The surface this binder covers, on an N-acetyltransferase family protein, consists of one exposed helix face and the loops beside it. The helix presents small alanines among longer polar side chains, while the loops carry prolines, aromatic rings and a lysine. A 63-residue minibinder meets this surface with its N-terminal loop and its first and third helices.

Target sequence: MSAGPVIRCREDHLEAIRAIYNDAILHTTALYEYEPRSDETIHAWWRAKQQAGYPVLGVERADGTLAGFASWGPFRPFPAFKYSVEHSVYVAADSRGEGIGRRLLEAIVAEALRHEIHLLVGAIDATNAASLALHRALGFEHAGTIRGAGFKFGRWLDLEFWQRALPTPARPVDG

Starting binder sequence: SKDPRYNFKNPDQAKDFLKNLLIAKFPMKSDDAKKKGSKFVEKALKKGMSLRDIAFKFQAEIQ

Predicted structure:
Amino acid sequence: MSAGPVIRCREDHLEAIRAIYNDAILHTTALYEYEPRSDETIHAWWRAKQQAGYPVLGVERADGTLAGFASWGPFRPFPAFKYSVEHSVYVAADSRGEGIGRRLLEAIVAEALRHEIHLLVGAIDATNAASLALHRALGFEHAGTIRGAGFKFGRWLDLEFWQRALPTPARPVDG
Amino acid sequence: SKDPRYNFKNPDQAKDFLKNLLIAKFPMKSDDAKKKGSKFVEKALKKGMSLRDIAFKFQAEIQ
Repeated sequence: MSAGPVIRCREDHLEAIRAIYNDAILHTTALYEYEPRSDETIHAWWRAKQQAGYPVLGVERADGTLAGFASWGPFRPFPAFKYSVEHSVYVAADSRGEGIGRRLLEAIVAEALRHEIHLLVGAIDATNAASLALHRALGFEHAGTIRGAGFKFGRWLDLEFWQRALPTPARPVDG
Repeated sequence: SKDPRYNFKNPDQAKDFLKNLLIAKFPMKSDDAKKKGSKFVEKALKKGMSLRDIAFKFQAEIQ
């Protein structure tokens, strides 16, 4: 059963987004948090995304469940970095291995071009072979590794930064 | 600026954004987040900061 097209997420996706986030928090090193997010936290996150103008893209399965989602936020919160964003992609545990992550990352790149973003940066745990391979396949390049940056599941975590520069904006400006 | 992010029309929009950032990032009650966000915006406006720059500065300080 194939999943539907990449869509903009809606507020009625937030329960599923929370479940995907909390699975990642509790069981993976895709997120560097320890405590699951509450319903209130997810709604505030959603409102902040809307208020900041950051996309939240998703893929629904044929049965209406959310297979995954992707978004971005600031790479660094300074005006000179206005053309740079840090993206993230999350795939539901039961939807992995079906190309959902690739479709979402492709959509993030397309969305970034439309928003005149110049640089996409992904911060990826060094042991996440699937995500590293995906970013390499989509033309991201390794920008650096910060060793021992995190600690989770009783071990030190190495963080890899991968980047992709885009040909936008055509006429960048100060301010 | 041509950055479409943080395109607040008035101080109340900026205050609401800062409140939501605090709730999203910390286990903070909504009333406390509202008070903290509002105080930050009001103080920064008295210093002549634009609403967009206030959003950047706040995010950097809670980073």

All structures and binding effects here are computational predictions, not experimental measurements. Every mutation is in the binder, and each variant is compared with the parent sequence, meaning the best design up to that point.

For Phe56His, the predicted call is worse. In the parent sequence, Phe56 on helix 3 rests against the target loop formed by Pro77, Phe78 and Pro79. With histidine, the binder cannot be placed reliably on the target. A smaller, more polar ring probably suits this nonpolar surface less well, and Phe56 stays.

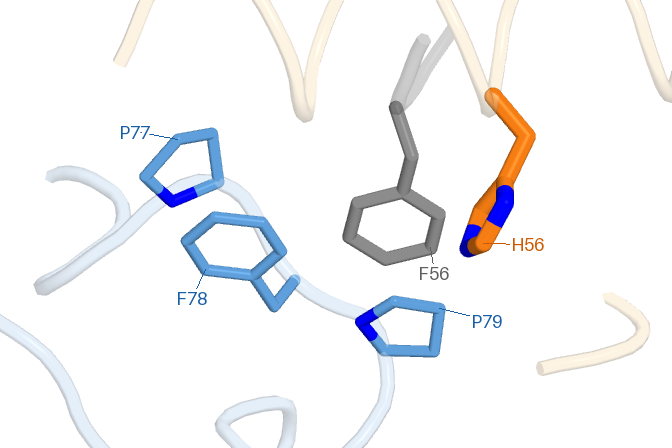
Phe56His beside target Pro77, Phe78 and Pro79, with the old side chain gray, the new one orange and target residues blue. Only one of the repeated predictions is pictured each time, with dashes for its possible hydrogen bonds; some don't hold up in repeat predictions, and the text doesn't count them.

Against the target, the form with Ile23Tyr and Ala60Trp is predicted to perform worse than the parent sequence. Ile23 on helix 1 lies against target Glu40 and Ala44, and Ala60 on helix 3 against target Phe78. Both replacements are bulky and may crowd the interface, but the variant yields no dependable structure of the complex, and neither can be blamed alone.

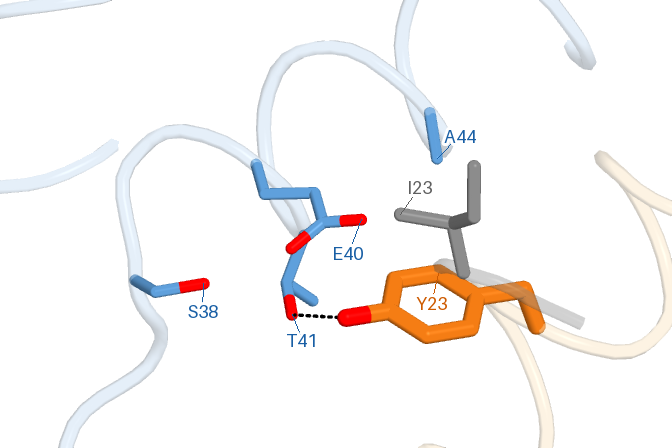
Ile23Tyr near target Glu40, Thr41 and Ala44.

Asn20Tyr leaves the design a weaker binder in the prediction. Asn20, on helix 1, touches target Ala44 and Arg47 and hydrogen-bonds to target Gln51. The variant's placement is uncertain, so we can only infer that a large ring fails to reproduce the fit of a short amide.

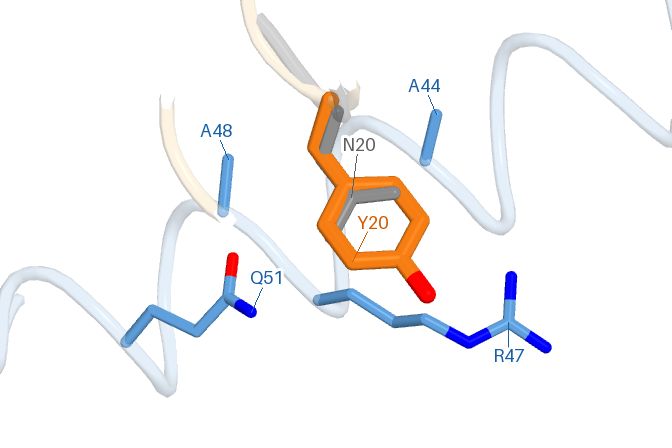
Asn20Tyr, laid onto the parent's pose, with target Ala44, Arg47, Ala48 and Gln51.

The computed outcome of Phe56Tyr is a large stabilization of the complex. Tyrosine covers the same target residues as phenylalanine: Pro77, Phe78 and Pro79. Aromatic faces generally stack well on proline rings, and tyrosine keeps that face while adding a polar hydroxyl, though the unchanged contacts do not explain the size of the gain. This variant becomes the parent sequence.

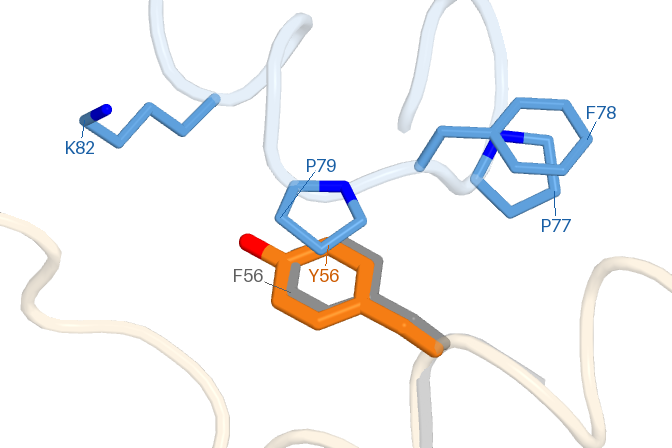
Phe56Tyr with target Pro77, Phe78, Pro79 and Lys82.

The sequence containing Arg5Ile and Ala60Leu is predicted to bind far more loosely. In the binder's N-terminal loop, Ile5 keeps arginine's contact with target Tyr54 but loses its packing and hydrogen bond to target Lys82. Binder Lys2 and Asp3 also let go of target Val173 and Lys82, respectively, while Leu60 reaches target Pro77 as well as Phe78. Either a loosened loop or bulk at position 60 could be responsible, and both mutations are dropped.

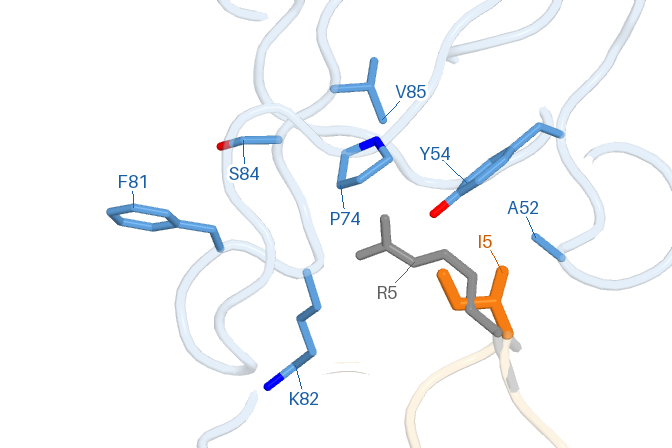
Arg5Ile among target Tyr54, Lys82, Ser84 and their neighbors.

Variant Gln59Met gives parity in predicted affinity. Both side chains lean from helix 3 onto target Pro77, which suggests that this contact does not need the glutamine amide. The parent sequence keeps Gln59.

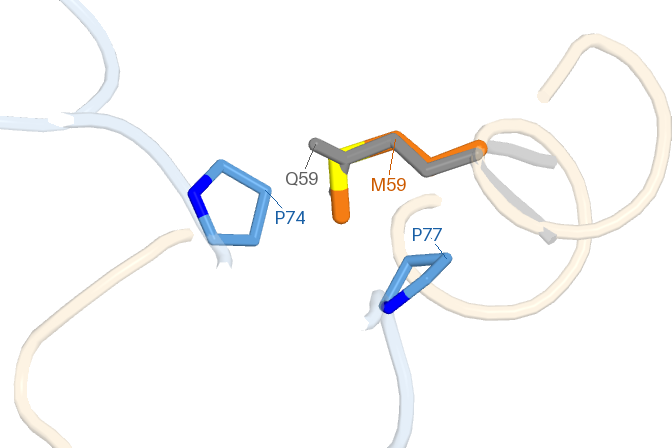
Gln59Met beside target Pro74 and Pro77.

For Arg5Phe, the computed call is no real difference. The ring spreads over target Ala52, Gly53, Tyr54, Trp72, Val85 and Ile117, and new contacts elsewhere include a backbone hydrogen bond between binder Tyr6 and target Ala52. However, arginine's bond to the backbone of target Lys82 disappears, as does the contact of binder Lys2 with target Val173. Gains and losses may cancel, and the mutation is not kept.

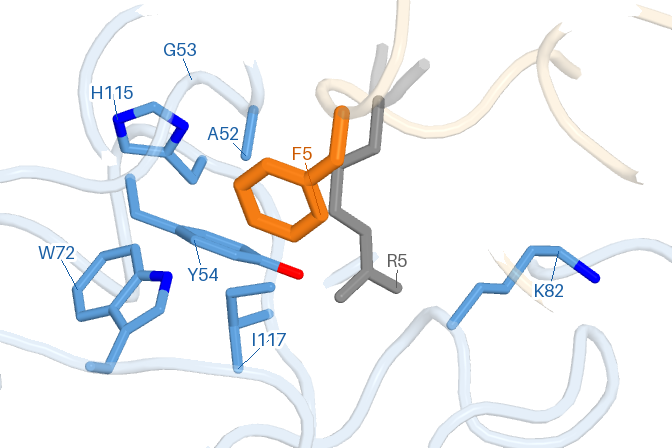
Arg5Phe with target Ala52, Tyr54, Trp72, Lys82 and Ile117.

The form with Leu21Pro and Gln59Arg is expected to perform far worse against the target than the parent sequence. Binder Leu21 only grazes target Ala48, and Gln59 rests on target Pro77; after mutation, no trustworthy arrangement emerges. Proline lacks the backbone NH that a helix relies on, so damage to helix 1 is plausible, but the arginine's effect cannot be separated out.

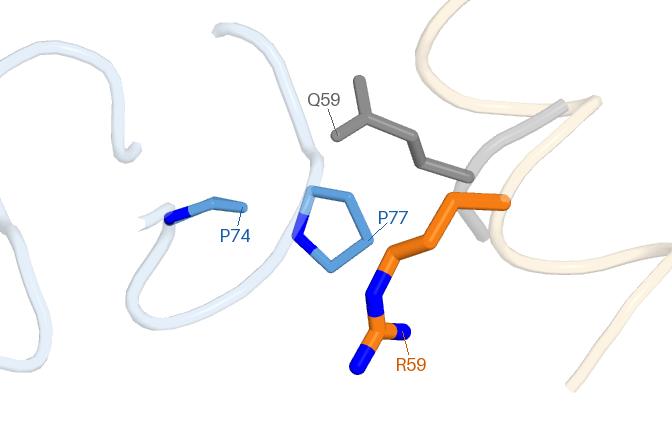
Gln59Arg, superimposed on the parent's pose, near target Pro74 and Pro77.

Pro27Gly makes the design a stronger predicted binder. Pro27, in the loop after helix 1, has no lasting contact with the target, and glycine just brushes target Thr41. So light a touch hardly explains the gain; a more flexible loop may let the helices settle better. Gly27 joins Tyr56 in the parent sequence.

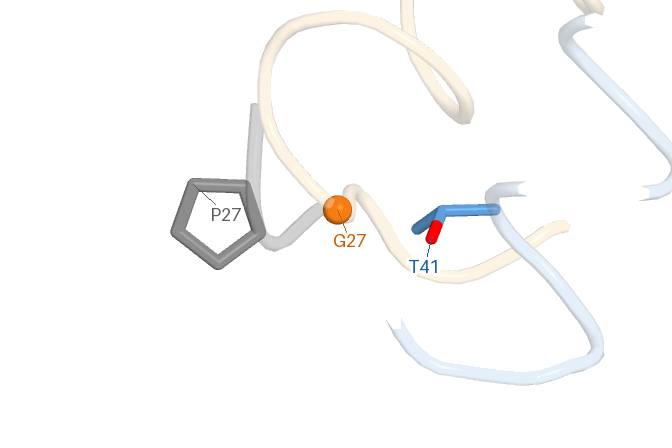
Pro27Gly near target Thr41.

The modelled outcome of Leu21Trp with Ser30Arg is a strongly destabilized complex. Arg30 on helix 2 turns a faint contact with target Glu40 into a salt bridge, while Trp21 finds no steady partner. Elsewhere, binder Arg52 gains a hydrogen bond to target Gly175, but binder Arg5 and Asn20 lose theirs to target Ser84 and Arg47, and binder Phe17 leaves target Ala52. Those losses may outweigh the new bonds, whichever mutation causes them.

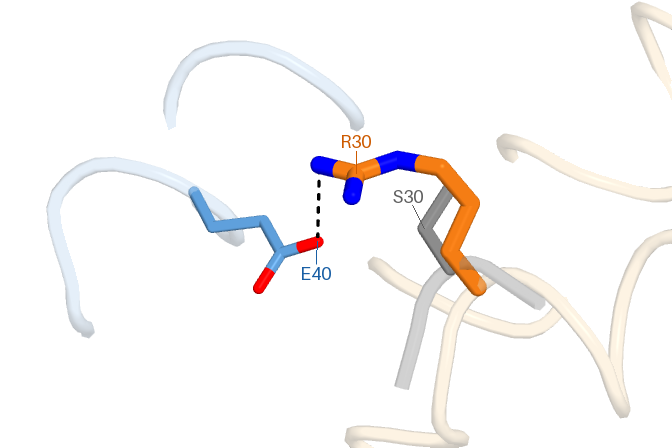
Ser30Arg with target Glu40.

The sequence containing Gln63Asp is expected to hold the target much more loosely. The binder's C-terminal glutamine lies against target Pro77, which the shorter aspartate scarcely reaches. Binder Ala60 picks up that proline, but binder Arg5 loses its bond to the backbone of target Ser84. Shorter reach and added charge beside a nonpolar loop are plausible costs.

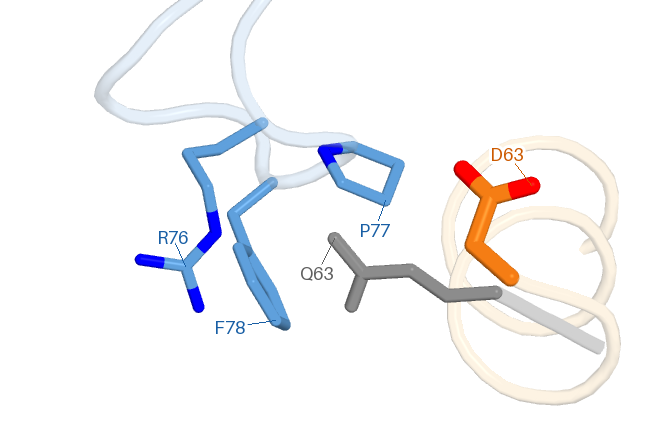
Gln63Asp beside target Arg76, Pro77 and Phe78.

Variant Tyr6Gln shows a large loss of predicted affinity. Tyr6, in the N-terminal loop, sits on target Ala52 and hydrogen-bonds to target Tyr54. Glutamine touches target Ala52 and Gly53 without that bond, and the binder shifts. Its Pro4 gains target Lys82, Tyr83 and Ile117, but its Phe17, Gln59 and Ala60 lose target Ala52, Pro77 and Phe78, respectively. The tyrosine seems to help position both contacting helices.

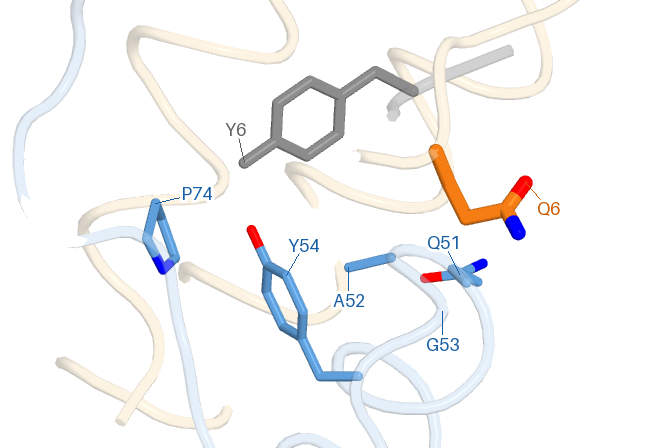
Tyr6Gln with target Ala52, Gly53 and Tyr54.

For Arg5Phe, now in the parent sequence carrying Gly27, the predicted call is no appreciable difference. Here arginine bonds to the backbone of both target Lys82 and Ser84. Phenylalanine exchanges these bonds for the largely nonpolar patch around target Tyr54, Trp72, Val85 and Ile117. Two different chemistries appear to be worth about the same, and Arg5 stays.

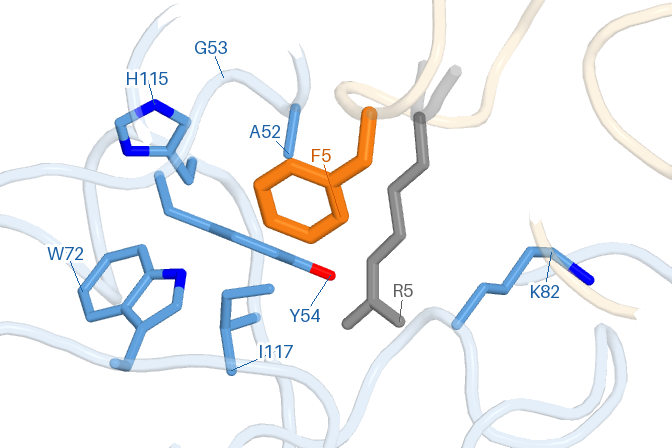
Arg5Phe amid target Tyr54, Trp72, Lys82, His115 and Ile117.

Against the target, the Ser30His form is computed to perform on a par with the parent sequence. Serine and histidine both merely skim target Glu40, as one might expect at the rim of an interface. Ser30 is retained.

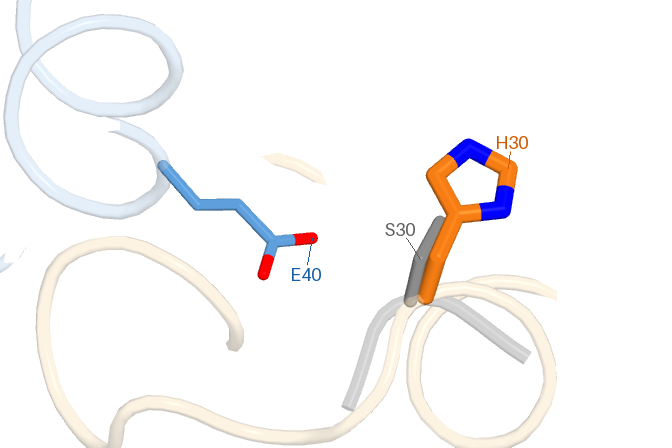
Ser30His near target Glu40.

Tyr56Glu leaves a far weaker binder in the prediction. The ring that covers target Pro77, Phe78 and Pro79 is gone, and no reliable binding geometry is found. A carboxylate is costly to pull out of water, and these nonpolar side chains presumably offer little in return.

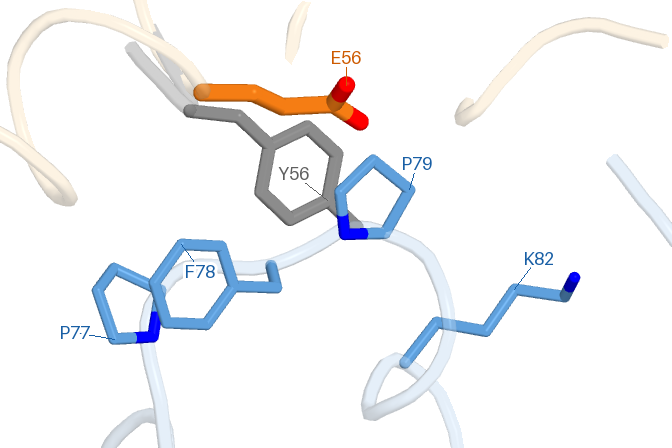
Tyr56Glu with target Pro77, Phe78, Pro79 and Lys82.

The predicted outcome of Asp16Leu is a much less stable complex. Asp16 on helix 1 hydrogen-bonds to target Gln51, whereas leucine makes only glancing contact with it. Leucine's side chain cannot accept a hydrogen bond, so the missing polar link is the likely cause.

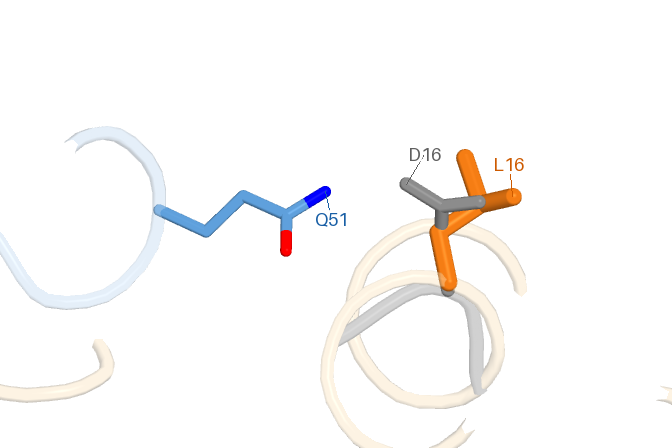
Asp16Leu beside target Gln51.

The sequence containing Lys2Arg and Tyr56Ser is modelled as binding far more loosely. In the parent sequence, Lys2 in the N-terminal loop touches target Val173, and Tyr56 covers the target's Pro77 to Pro79; the variant cannot be positioned with confidence. Given the histidine and glutamate results, losing the large ring is the likelier cause, although this pair does not isolate it.

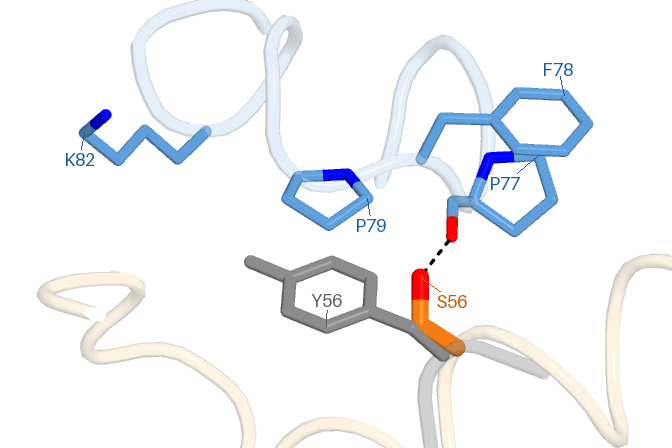
Tyr56Ser near target Pro77, Phe78, Pro79 and Lys82.

Variant Ala24Thr brings a steep loss of predicted affinity. Ala24 on helix 1 nestles against target Ala44 and Trp45. Threonine keeps the tryptophan contact and adds a hydrogen bond to its backbone, but loses the alanine, while binder Asn20 stops packing against target Arg47. A branched side chain probably fits poorly where two helices approach so closely.

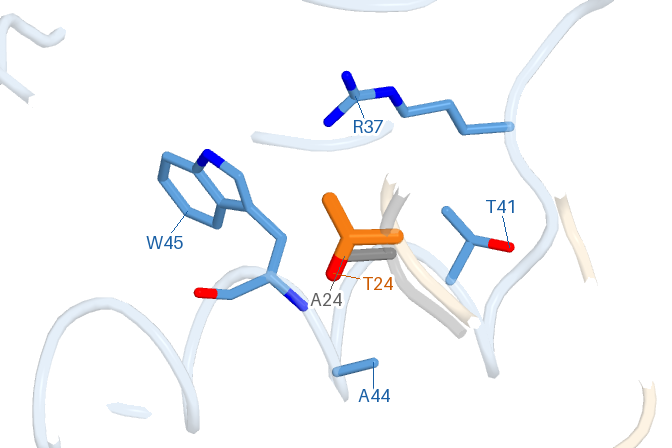
Ala24Thr with target Thr41, Ala44 and Trp45.

For Arg5Ala with Ile23Met, the predicted call is better. Ala5 gives up the bonds to target Lys82 and Ser84 and rests on target Tyr54, while binder Pro4 settles against target Lys82, Tyr83 and Ile117. Met23 only brushes target Thr41, Ala44 and Arg47, where isoleucine sits against target Glu40, Thr41 and Ala44. Binder Asp3 and Asn20 lose contact with target Lys82 and Ala44, respectively. Alanine may let the loop reseat, but the same Pro4 contacts accompany the loss with Tyr6Gln, and neither mutation can take sole credit. Both are carried forward.

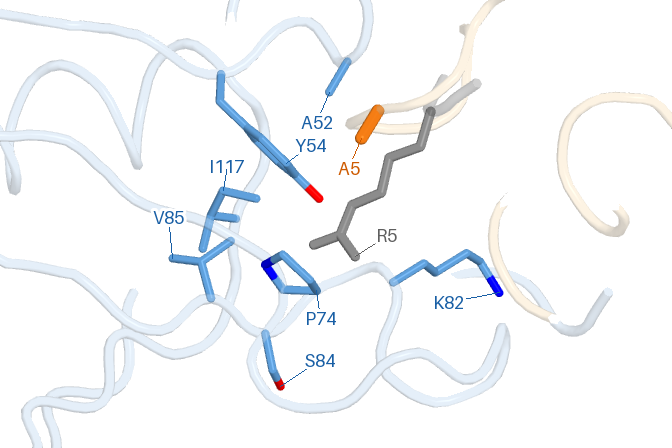
Arg5Ala among target Tyr54, Lys82, Ser84 and Ile117.

The best design overall combines Arg5Ala, Ile23Met, Pro27Gly and Phe56Tyr. It is predicted to bind far better than the starting design, and its interface is modelled with confidence.

Final binder sequence: SKDPAYNFKNPDQAKDFLKNLLMAKFGMKSDDAKKKGSKFVEKALKKGMSLRDIAYKFQAEIQ

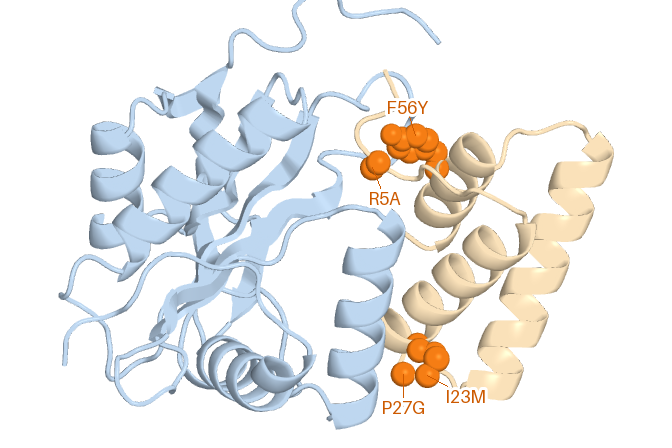
The whole final complex, with the target pale blue, the binder pale orange and side chains that differ from the start as orange spheres.

The predictions favor a binder anchored by two aromatic residues. Position 56 needs a large ring over target Pro77, Phe78 and Pro79, with tyrosine the best of those tried, and binder Gln59, Ala60 and Gln63 line the same loop. Binder Tyr6 supplies both packing and hydrogen bonding at target Ala52 and Tyr54. Along helix 1, the favored pattern is short polar side chains, Asp16 and Asn20, bonding to target Gln51, and a small Ala24 against target Ala44 and Trp45. Binder Phe17 also covers the target helix, although no variant tests it.

There is more freedom at the edges. The predictions favor glycine at binder position 27 and the pairing of Ala5 with Met23, and they tolerate Phe5, His30 and Met59. They argue against histidine or glutamate at 56, glutamine at 6, leucine at 16, a large ring at 20, branching at 24 and aspartate at 63. An extra salt bridge or hydrogen bond is no guarantee of higher predicted affinity on this surface, especially when established contacts are lost along with it.